Engineer: A phenylalanine, with a second one beside it and a leucine nearby, marks this site on a glutaredoxin family protein from Staphylococcaceae.

The target sequence is: MRLKLLMRNNCKLCDDAMIQLKLALDGFEDVGYESINIDFDDTLQEKYMLRIPVIMHQDKVIQEGIIDFFTIHEYIDGYFTHLGE

The starting design, a 94-residue minibinder, is: NSEIDKLQEEAADAVDDFDVEGVEAVLDELLAVVPDPLPSEIAEFERQKKKLLRILAHVKKKGQKSKEDKELLKQVVKLISEFLQDVIEAKANQ

Modelled complex:
């Protein structure tokens, strides 16, 4: 499982989102993330500039703007629970 | 601001001990340093404070007290302190 964080530099909400994401991933061995700086892609900047930070999984937006540890942690738990069905 | 820096360090020390009530008390002292905070500034501080305290209580309850989690939680304290310093600077530059 790999999450995406859409972000930019000099963004305090993005700094908080990265911390929340790292805290949420701790304790899951098979979960990682990658950061995507939208300033290097004109299409991403146009689409997400007013929405960052954005947490995504499989091109689905999980949460955006104000990122909450518990929302991301519950998403990860729910993902593995459904796989176990 | 040396008062905010001192209180930030005290909050970080309380995070190391997972002292949820201690962190809350020091964060409330941090807000008290800000002169005449706007209702919107108080609301944003309370939002960030509650978010930190919920995570701290969760991590404490699980008993997983990794060095990485402690450092991440202290970075949240630092972000709250920086928000309050920005509020103070904005008022000083009126």
């Amino acid at each position: 499982m790999r999450l995406k964080l859409l972000m930019r530099n000099n963004c305090k909400l993005c700094d908080d989102a990265m911390i929340q994401l790292k805290l949420a991933l701790d304790g899951f061995e098979d979960v990682g993330y990658e950061s995507i700086n939208i300033d290097f892609d004109d299409t991403l900047q146009e689409k997400y500039m007013l929405r960052i930070p954005v947490i995504m999984h499989q091109d689905k937006v999980i949460q955006e703007g104000i990122i909450d540890f518990f929302t991301i942690h519950e998403y990860i738990d729910g993902y593995f629970t459904h796989l176990g069905e | 601001n040396s008062e905010i820096d001192k209180l930030q360090e005290e909050a970080a020390d309380a995070v190391d001990d997972f002292d949820v009530e201690g962190v809350e008390a020091v964060l409330d002292e941090l807000l008290a340093v800000v002169p005449d905070p706007l209702p919107s500034e108080i609301a944003e501080f309370e939002r960030q404070k509650k978010k930190l305290l919920r995570i701290l209580a969760h991590v404490k309850k699980k008993g997983q007290k990794s060095k990485e989690d402690k450092e991440l939680l202290k970075q949240v304290v630092k972000l709250i302190s920086e928000f309050l310093q920005d509020v103070i600077e904005a008022k000083a530059n009126q």

Analyst: The binder meets that site with its third and fourth helices. Every structure here is predicted, and every binding outcome is computed from those structures rather than measured.

Engineer: After the swap p.Ile55Ser, how well does the binder hold on?

Analyst: Probably far less well than the start. Ile55, in binder helix 3, rests against target Leu23 and Phe69, whereas the serine mutant has no reliable placement. A small polar side chain likely leaves that greasy patch uncovered.

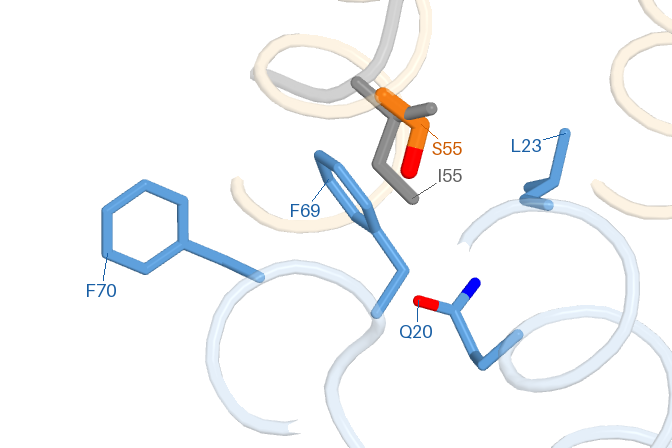
The p.Ile55Ser swap, old side chain gray and new one orange, with target Gln20, Leu23, Phe69 and Phe70 in blue. The close-ups each come from a single predicted structure, whose polar contacts are dashed; the discussion ignores those that don't recur across predictions.

Engineer: I'm deciding whether to order p.Asp69Tyr. Does it bind better or worse than the start?

Analyst: Far worse, by prediction. Asp69, in binder helix 4, touches target Leu23 and Asp26, putting two negative charges close together. Tyrosine removes that repulsion, yet no convincing complex emerges, perhaps because its ring is too bulky.

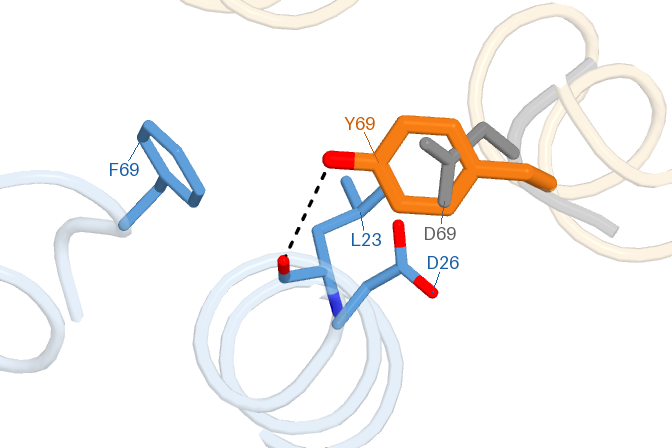
The p.Asp69Tyr swap beside target Leu23, Asp26 and Phe69.

Engineer: How does p.His58Phe + p.Asp69Val fare against the start?

Analyst: It is predicted to fare better, and becomes the best design so far. In binder helix 3, Phe58 keeps histidine's contacts with target Phe69 and Phe70 and adds target His73. Binder Val69 gives up target Leu23 but stays against target Asp26, now without a like charge. Fuller aromatic packing and relieved repulsion are both plausible, but neither swap is isolated.

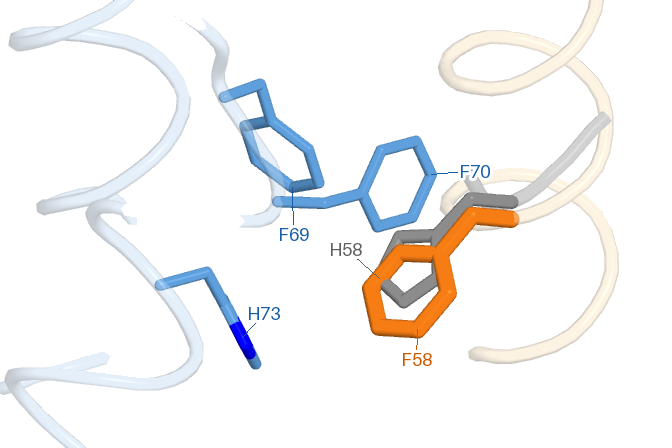
The p.His58Phe swap with target Phe69, Phe70 and His73.

Engineer: Is p.Gln64Arg + p.Val69Leu worth pursuing on top of that?

Analyst: No, it is expected to bind worse. Gln64, in a binder loop, only grazes target Asp26 and Gly27. Arginine forms a salt bridge with that aspartate and hydrogen bonds to the target backbone at Leu23 and Asp26. Binder Leu69 keeps valine's contact, and binder Ser66 gains a hydrogen bond to the same aspartate. However, binder Arg47, Lys51 and Ile55 lose their respective holds on target Ile66, the Ile67 backbone and Leu23. The pair may shift the binder, gaining at one edge while losing elsewhere.

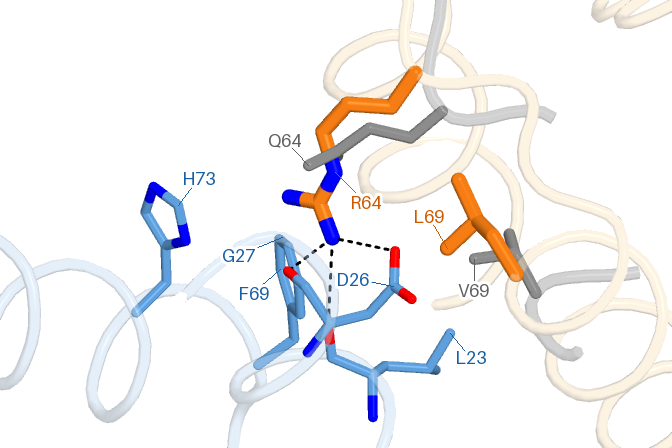
The p.Gln64Arg + p.Val69Leu swaps near target Leu23, Asp26, Gly27, Phe69 and His73.

Engineer: Does p.Arg47Tyr + p.Arg54Ile damage the interface?

Analyst: Yes, binding likely suffers badly. These arginines in binder helix 3 lie against target Ile66 and Phe70, respectively. With both replaced, the binder cannot be placed with confidence, and either swap could be responsible.

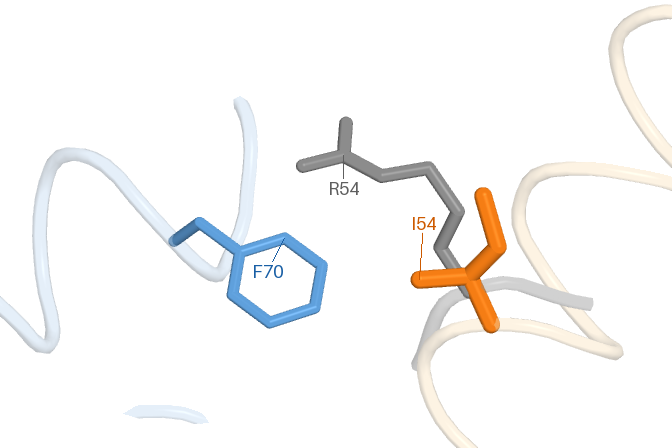
The p.Arg54Ile swap beside target Phe70.

Engineer: Is p.Arg54Tyr going to bind worse than the best design so far?

Analyst: Yes, far worse in the predictions. Tyrosine touches target Phe70 as arginine does, but binder Phe58 loses that ring, and binder Lys51 loses its hydrogen bond to the target's Ile67 backbone. The new ring may crowd out its neighbour one helical turn away.

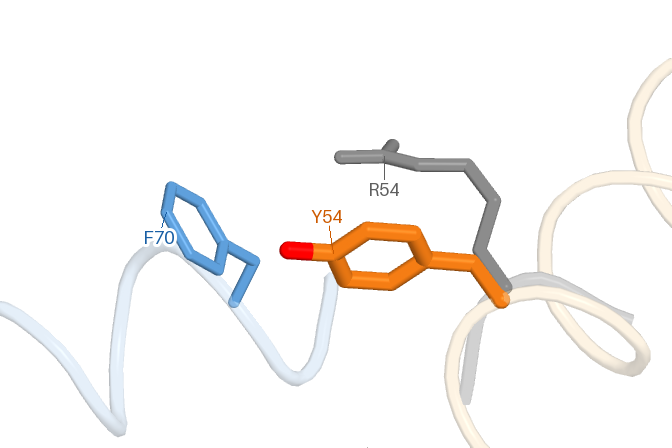
The p.Arg54Tyr swap with target Phe70.

Engineer: After p.Phe58Arg, how well does it bind?

Analyst: Probably much less well than before. Binder Phe58 nestles among target Phe69, Phe70 and His73, while the arginine mutant has no dependable bound arrangement. That aromatic cluster seems to suit a ring better than a flexible, charged chain.

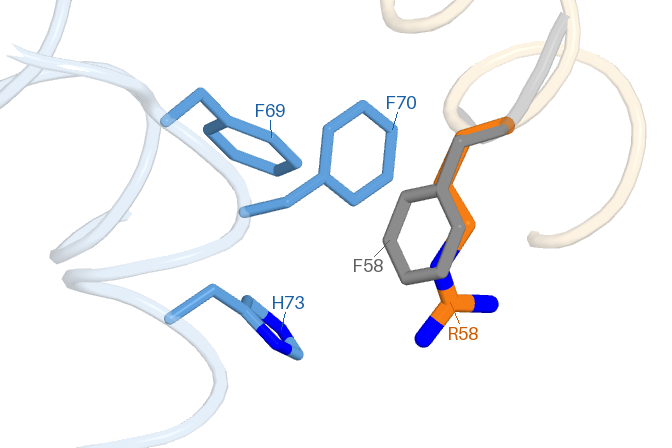
The p.Phe58Arg mutant overlaid on the earlier design's pose, with target Phe69, Phe70 and His73.

Engineer: If I order p.Arg54Trp, should I expect better or worse binding?

Analyst: Worse; predicted binding drops sharply. Binder Arg54 lies along target Phe70, and with tryptophan there the complex becomes uncertain. As with tyrosine, a large rigid ring probably lacks room.

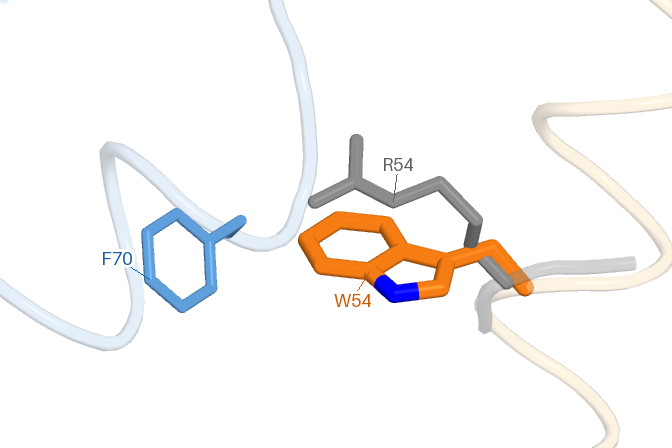
The p.Arg54Trp swap next to target Phe70.

Engineer: Briefly, how does p.Glu68Leu compare with the best design so far?

Analyst: It is predicted to fare about equally, and is not carried forward. At this position in binder helix 4, glutamate and leucine both just brush target Asp26. The charge is probably too peripheral for its removal to matter.

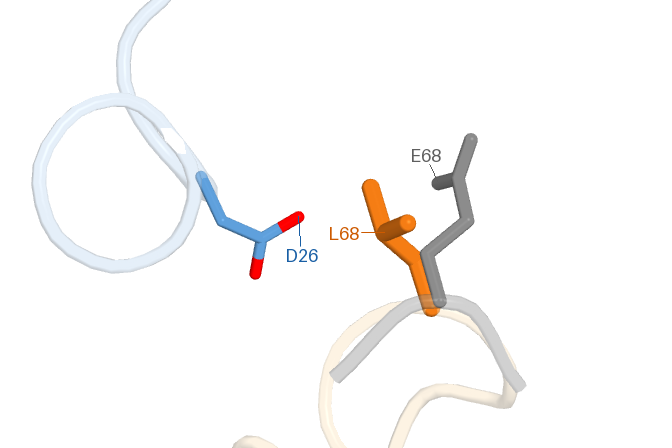
The p.Glu68Leu swap near target Asp26.

Engineer: Is p.Ile55His worth pursuing?

Analyst: No, its computed binding is far worse. Binder Ile55 covers target Leu23 and Phe69, and histidine leaves no trustworthy fit. Both small and larger polar replacements fare badly, suggesting that this position needs a hydrophobic side chain.

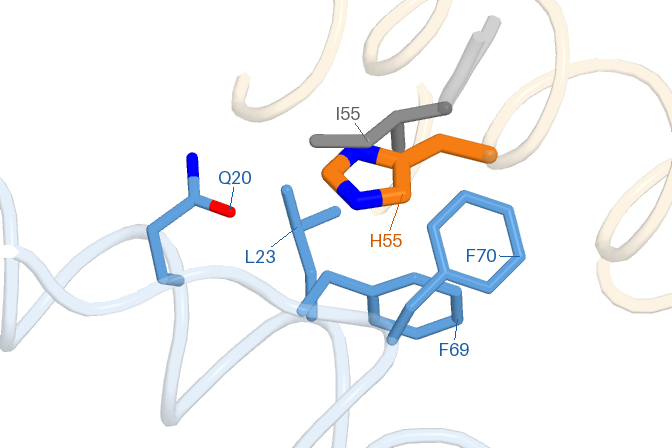
The p.Ile55His swap with target Gln20, Leu23, Phe69 and Phe70.

Engineer: Would p.Lys51Ser harm the interface?

Analyst: No, it likely benefits binding, and this mutant becomes the best design so far. Lys51, in binder helix 3, forms a salt bridge with target Asp16, leans on target Gln20 and hydrogen bonds to the target's Ile67 backbone. Serine merely skims that glutamine, so the contacts don't explain the gain. Confining a long, charged chain may cost more than its bonds repay.

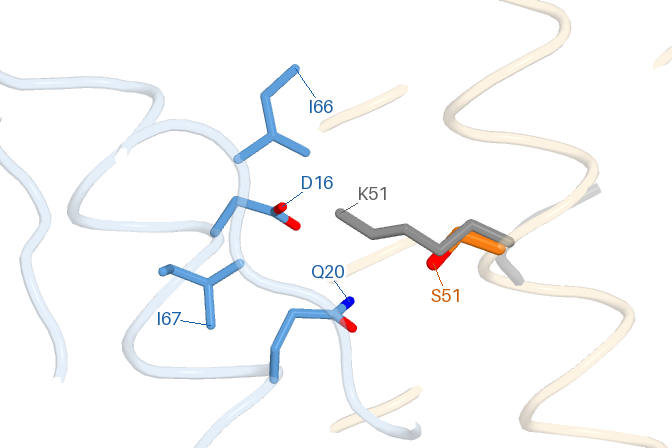
The p.Lys51Ser swap with target Asp16, Gln20, Ile66 and Ile67.

Engineer: Is p.Glu21Asp going to bind worse?

Analyst: No, about equally by prediction, so glutamate stays. Neither acid makes a lasting target contact from this spot in binder helix 2, which is presumably why shortening it changes little.

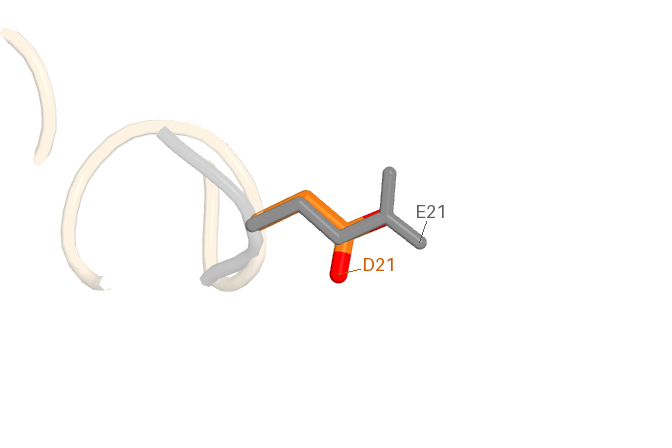
The p.Glu21Asp swap, with no target residue near enough to draw.

Engineer: How well does it bind after p.Leu73Glu?

Analyst: Probably far less well. Leu73, in binder helix 4, presses against target Leu23, and the glutamate mutant has no clear seat on the target. Burying a charge against leucine is likely costly.

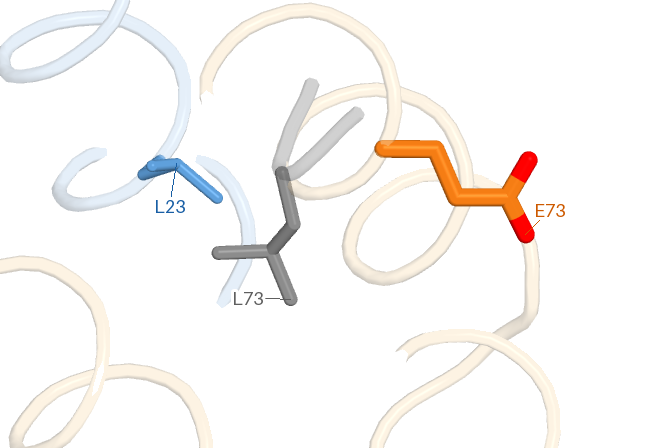
The p.Leu73Glu mutant overlaid on the earlier design's pose, with target Leu23.

Engineer: I'm considering ordering p.Val59Lys. Is it better or worse than the best design so far?

Analyst: Better; modelled binding improves, and the swap is carried forward. Val59, in binder helix 3, has no consistent target contact. Lysine stretches across target Leu23 and Phe69, hydrogen bonds to that leucine's backbone and forms a salt bridge with target Asp26. Its hydrocarbon stem appears to suit the greasy patch, and its charged tip the acidic rim.

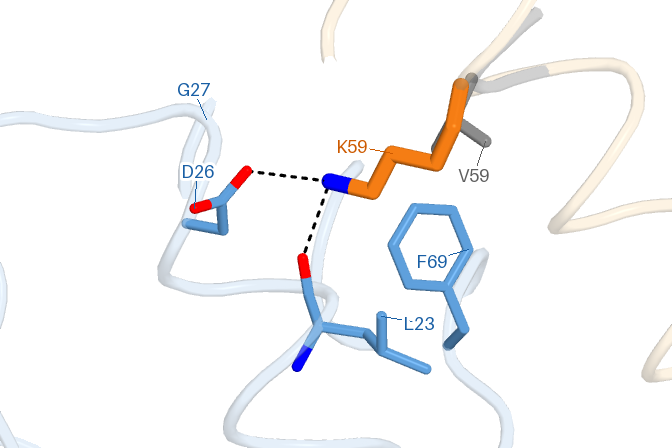
The p.Val59Lys swap with target Leu23, Asp26, Gly27 and Phe69.

Engineer: How does p.Arg54Ala fare by comparison?

Analyst: About equally in the predictions, so arginine remains. Alanine still touches target Phe70. Binder position 54 apparently needs neither length nor charge, which supports bulk as the trouble with the aromatic swaps.

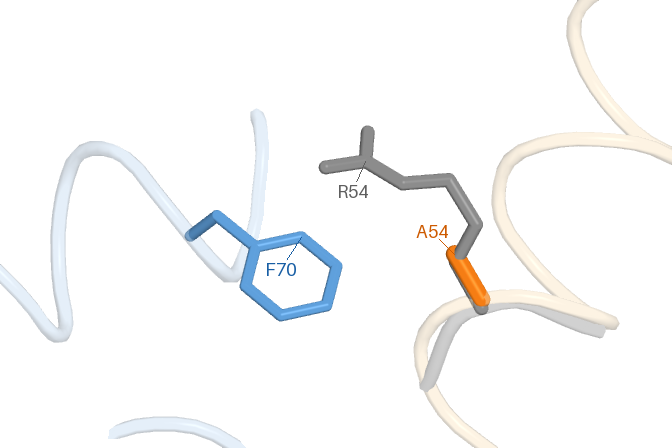
The p.Arg54Ala swap beside target Phe70.

Engineer: Is p.Phe58Tyr + p.Lys59Ala worth taking further?

Analyst: No, it is predicted to bind worse. Binder Tyr58 keeps target Phe69 and Phe70 but loses target His73, while binder Ala59 gives up lysine's contacts with target Leu23, Asp26 and Phe69. Either loss could contribute, and their shares can't be separated.

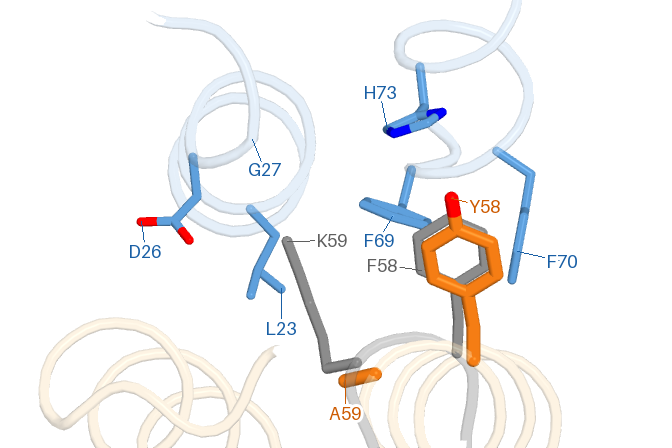
The p.Phe58Tyr + p.Lys59Ala swaps with target Leu23, Asp26, Phe69, Phe70 and His73.

Engineer: Does p.Ser51His damage the interface?

Analyst: Yes, binding likely suffers, so serine stays. Where serine hardly reaches target Gln20, histidine hydrogen bonds to it and to target Asp68, which it also rests against. Binder Ile55 gains target Phe70, but binder Arg47 and Leu79 lose target Ile66 and Ile19, respectively. As with lysine, a larger side chain here seems to cost more than its polar contacts return.

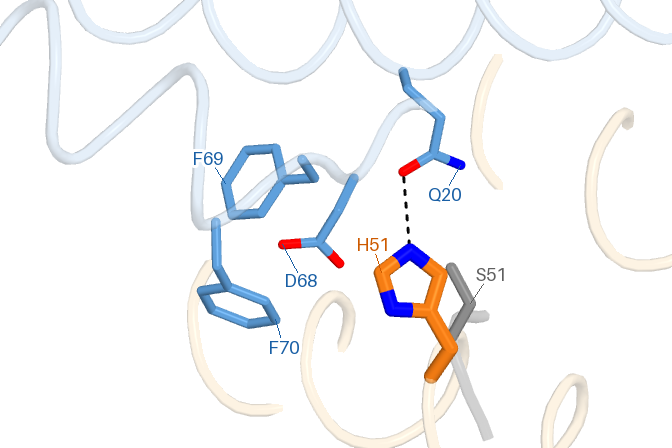
The p.Ser51His swap with target Gln20, Asp68, Phe69 and Phe70.

Engineer: Which design is best overall?

Analyst: The one carrying p.Lys51Ser + p.His58Phe + p.Val59Lys + p.Asp69Val. It is predicted to bind far better than the start, with a confidently modelled interface.

Its sequence is: NSEIDKLQEEAADAVDDFDVEGVEAVLDELLAVVPDPLPSEIAEFERQKKSLLRILAFKKKKGQKSKEVKELLKQVVKLISEFLQDVIEAKANQ

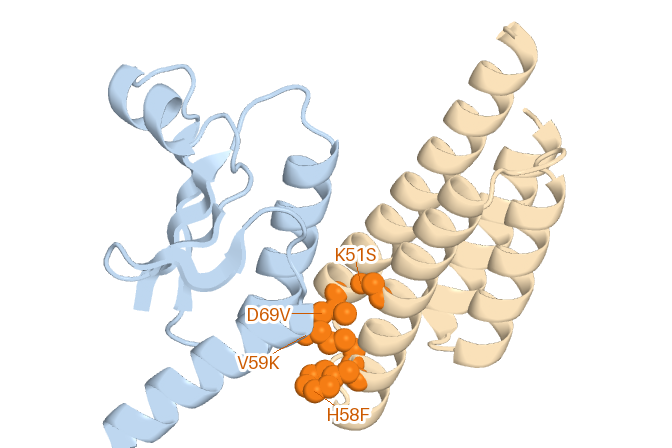
The whole final complex, target pale blue and binder pale orange, with side chains that differ from the start as orange spheres.

Engineer: What does this target want from a binder?

Analyst: The predictions favor hydrophobic cover around target Leu23 and Phe69, supplied by binder Ile55 and Leu73, and a phenylalanine at binder position 58 against the aromatic cluster. Binder Leu72, Gln75 and Leu79 extend the interface over target Ile19, though no mutant tests them.

Near target Asp26, they favor a long, positive side chain at binder position 59. A compact, neutral valine fits at binder position 69, although its benefit appears only as part of a pair. On the binder, serine beats lysine and histidine at 51, and either arginine or alanine serves at 54.

They disfavor polar side chains at binder position 55, arginine at 58, glutamate at 73, and bulky rings at 54 or 69. They also argue against extra hydrogen bonds that come at the expense of existing packing.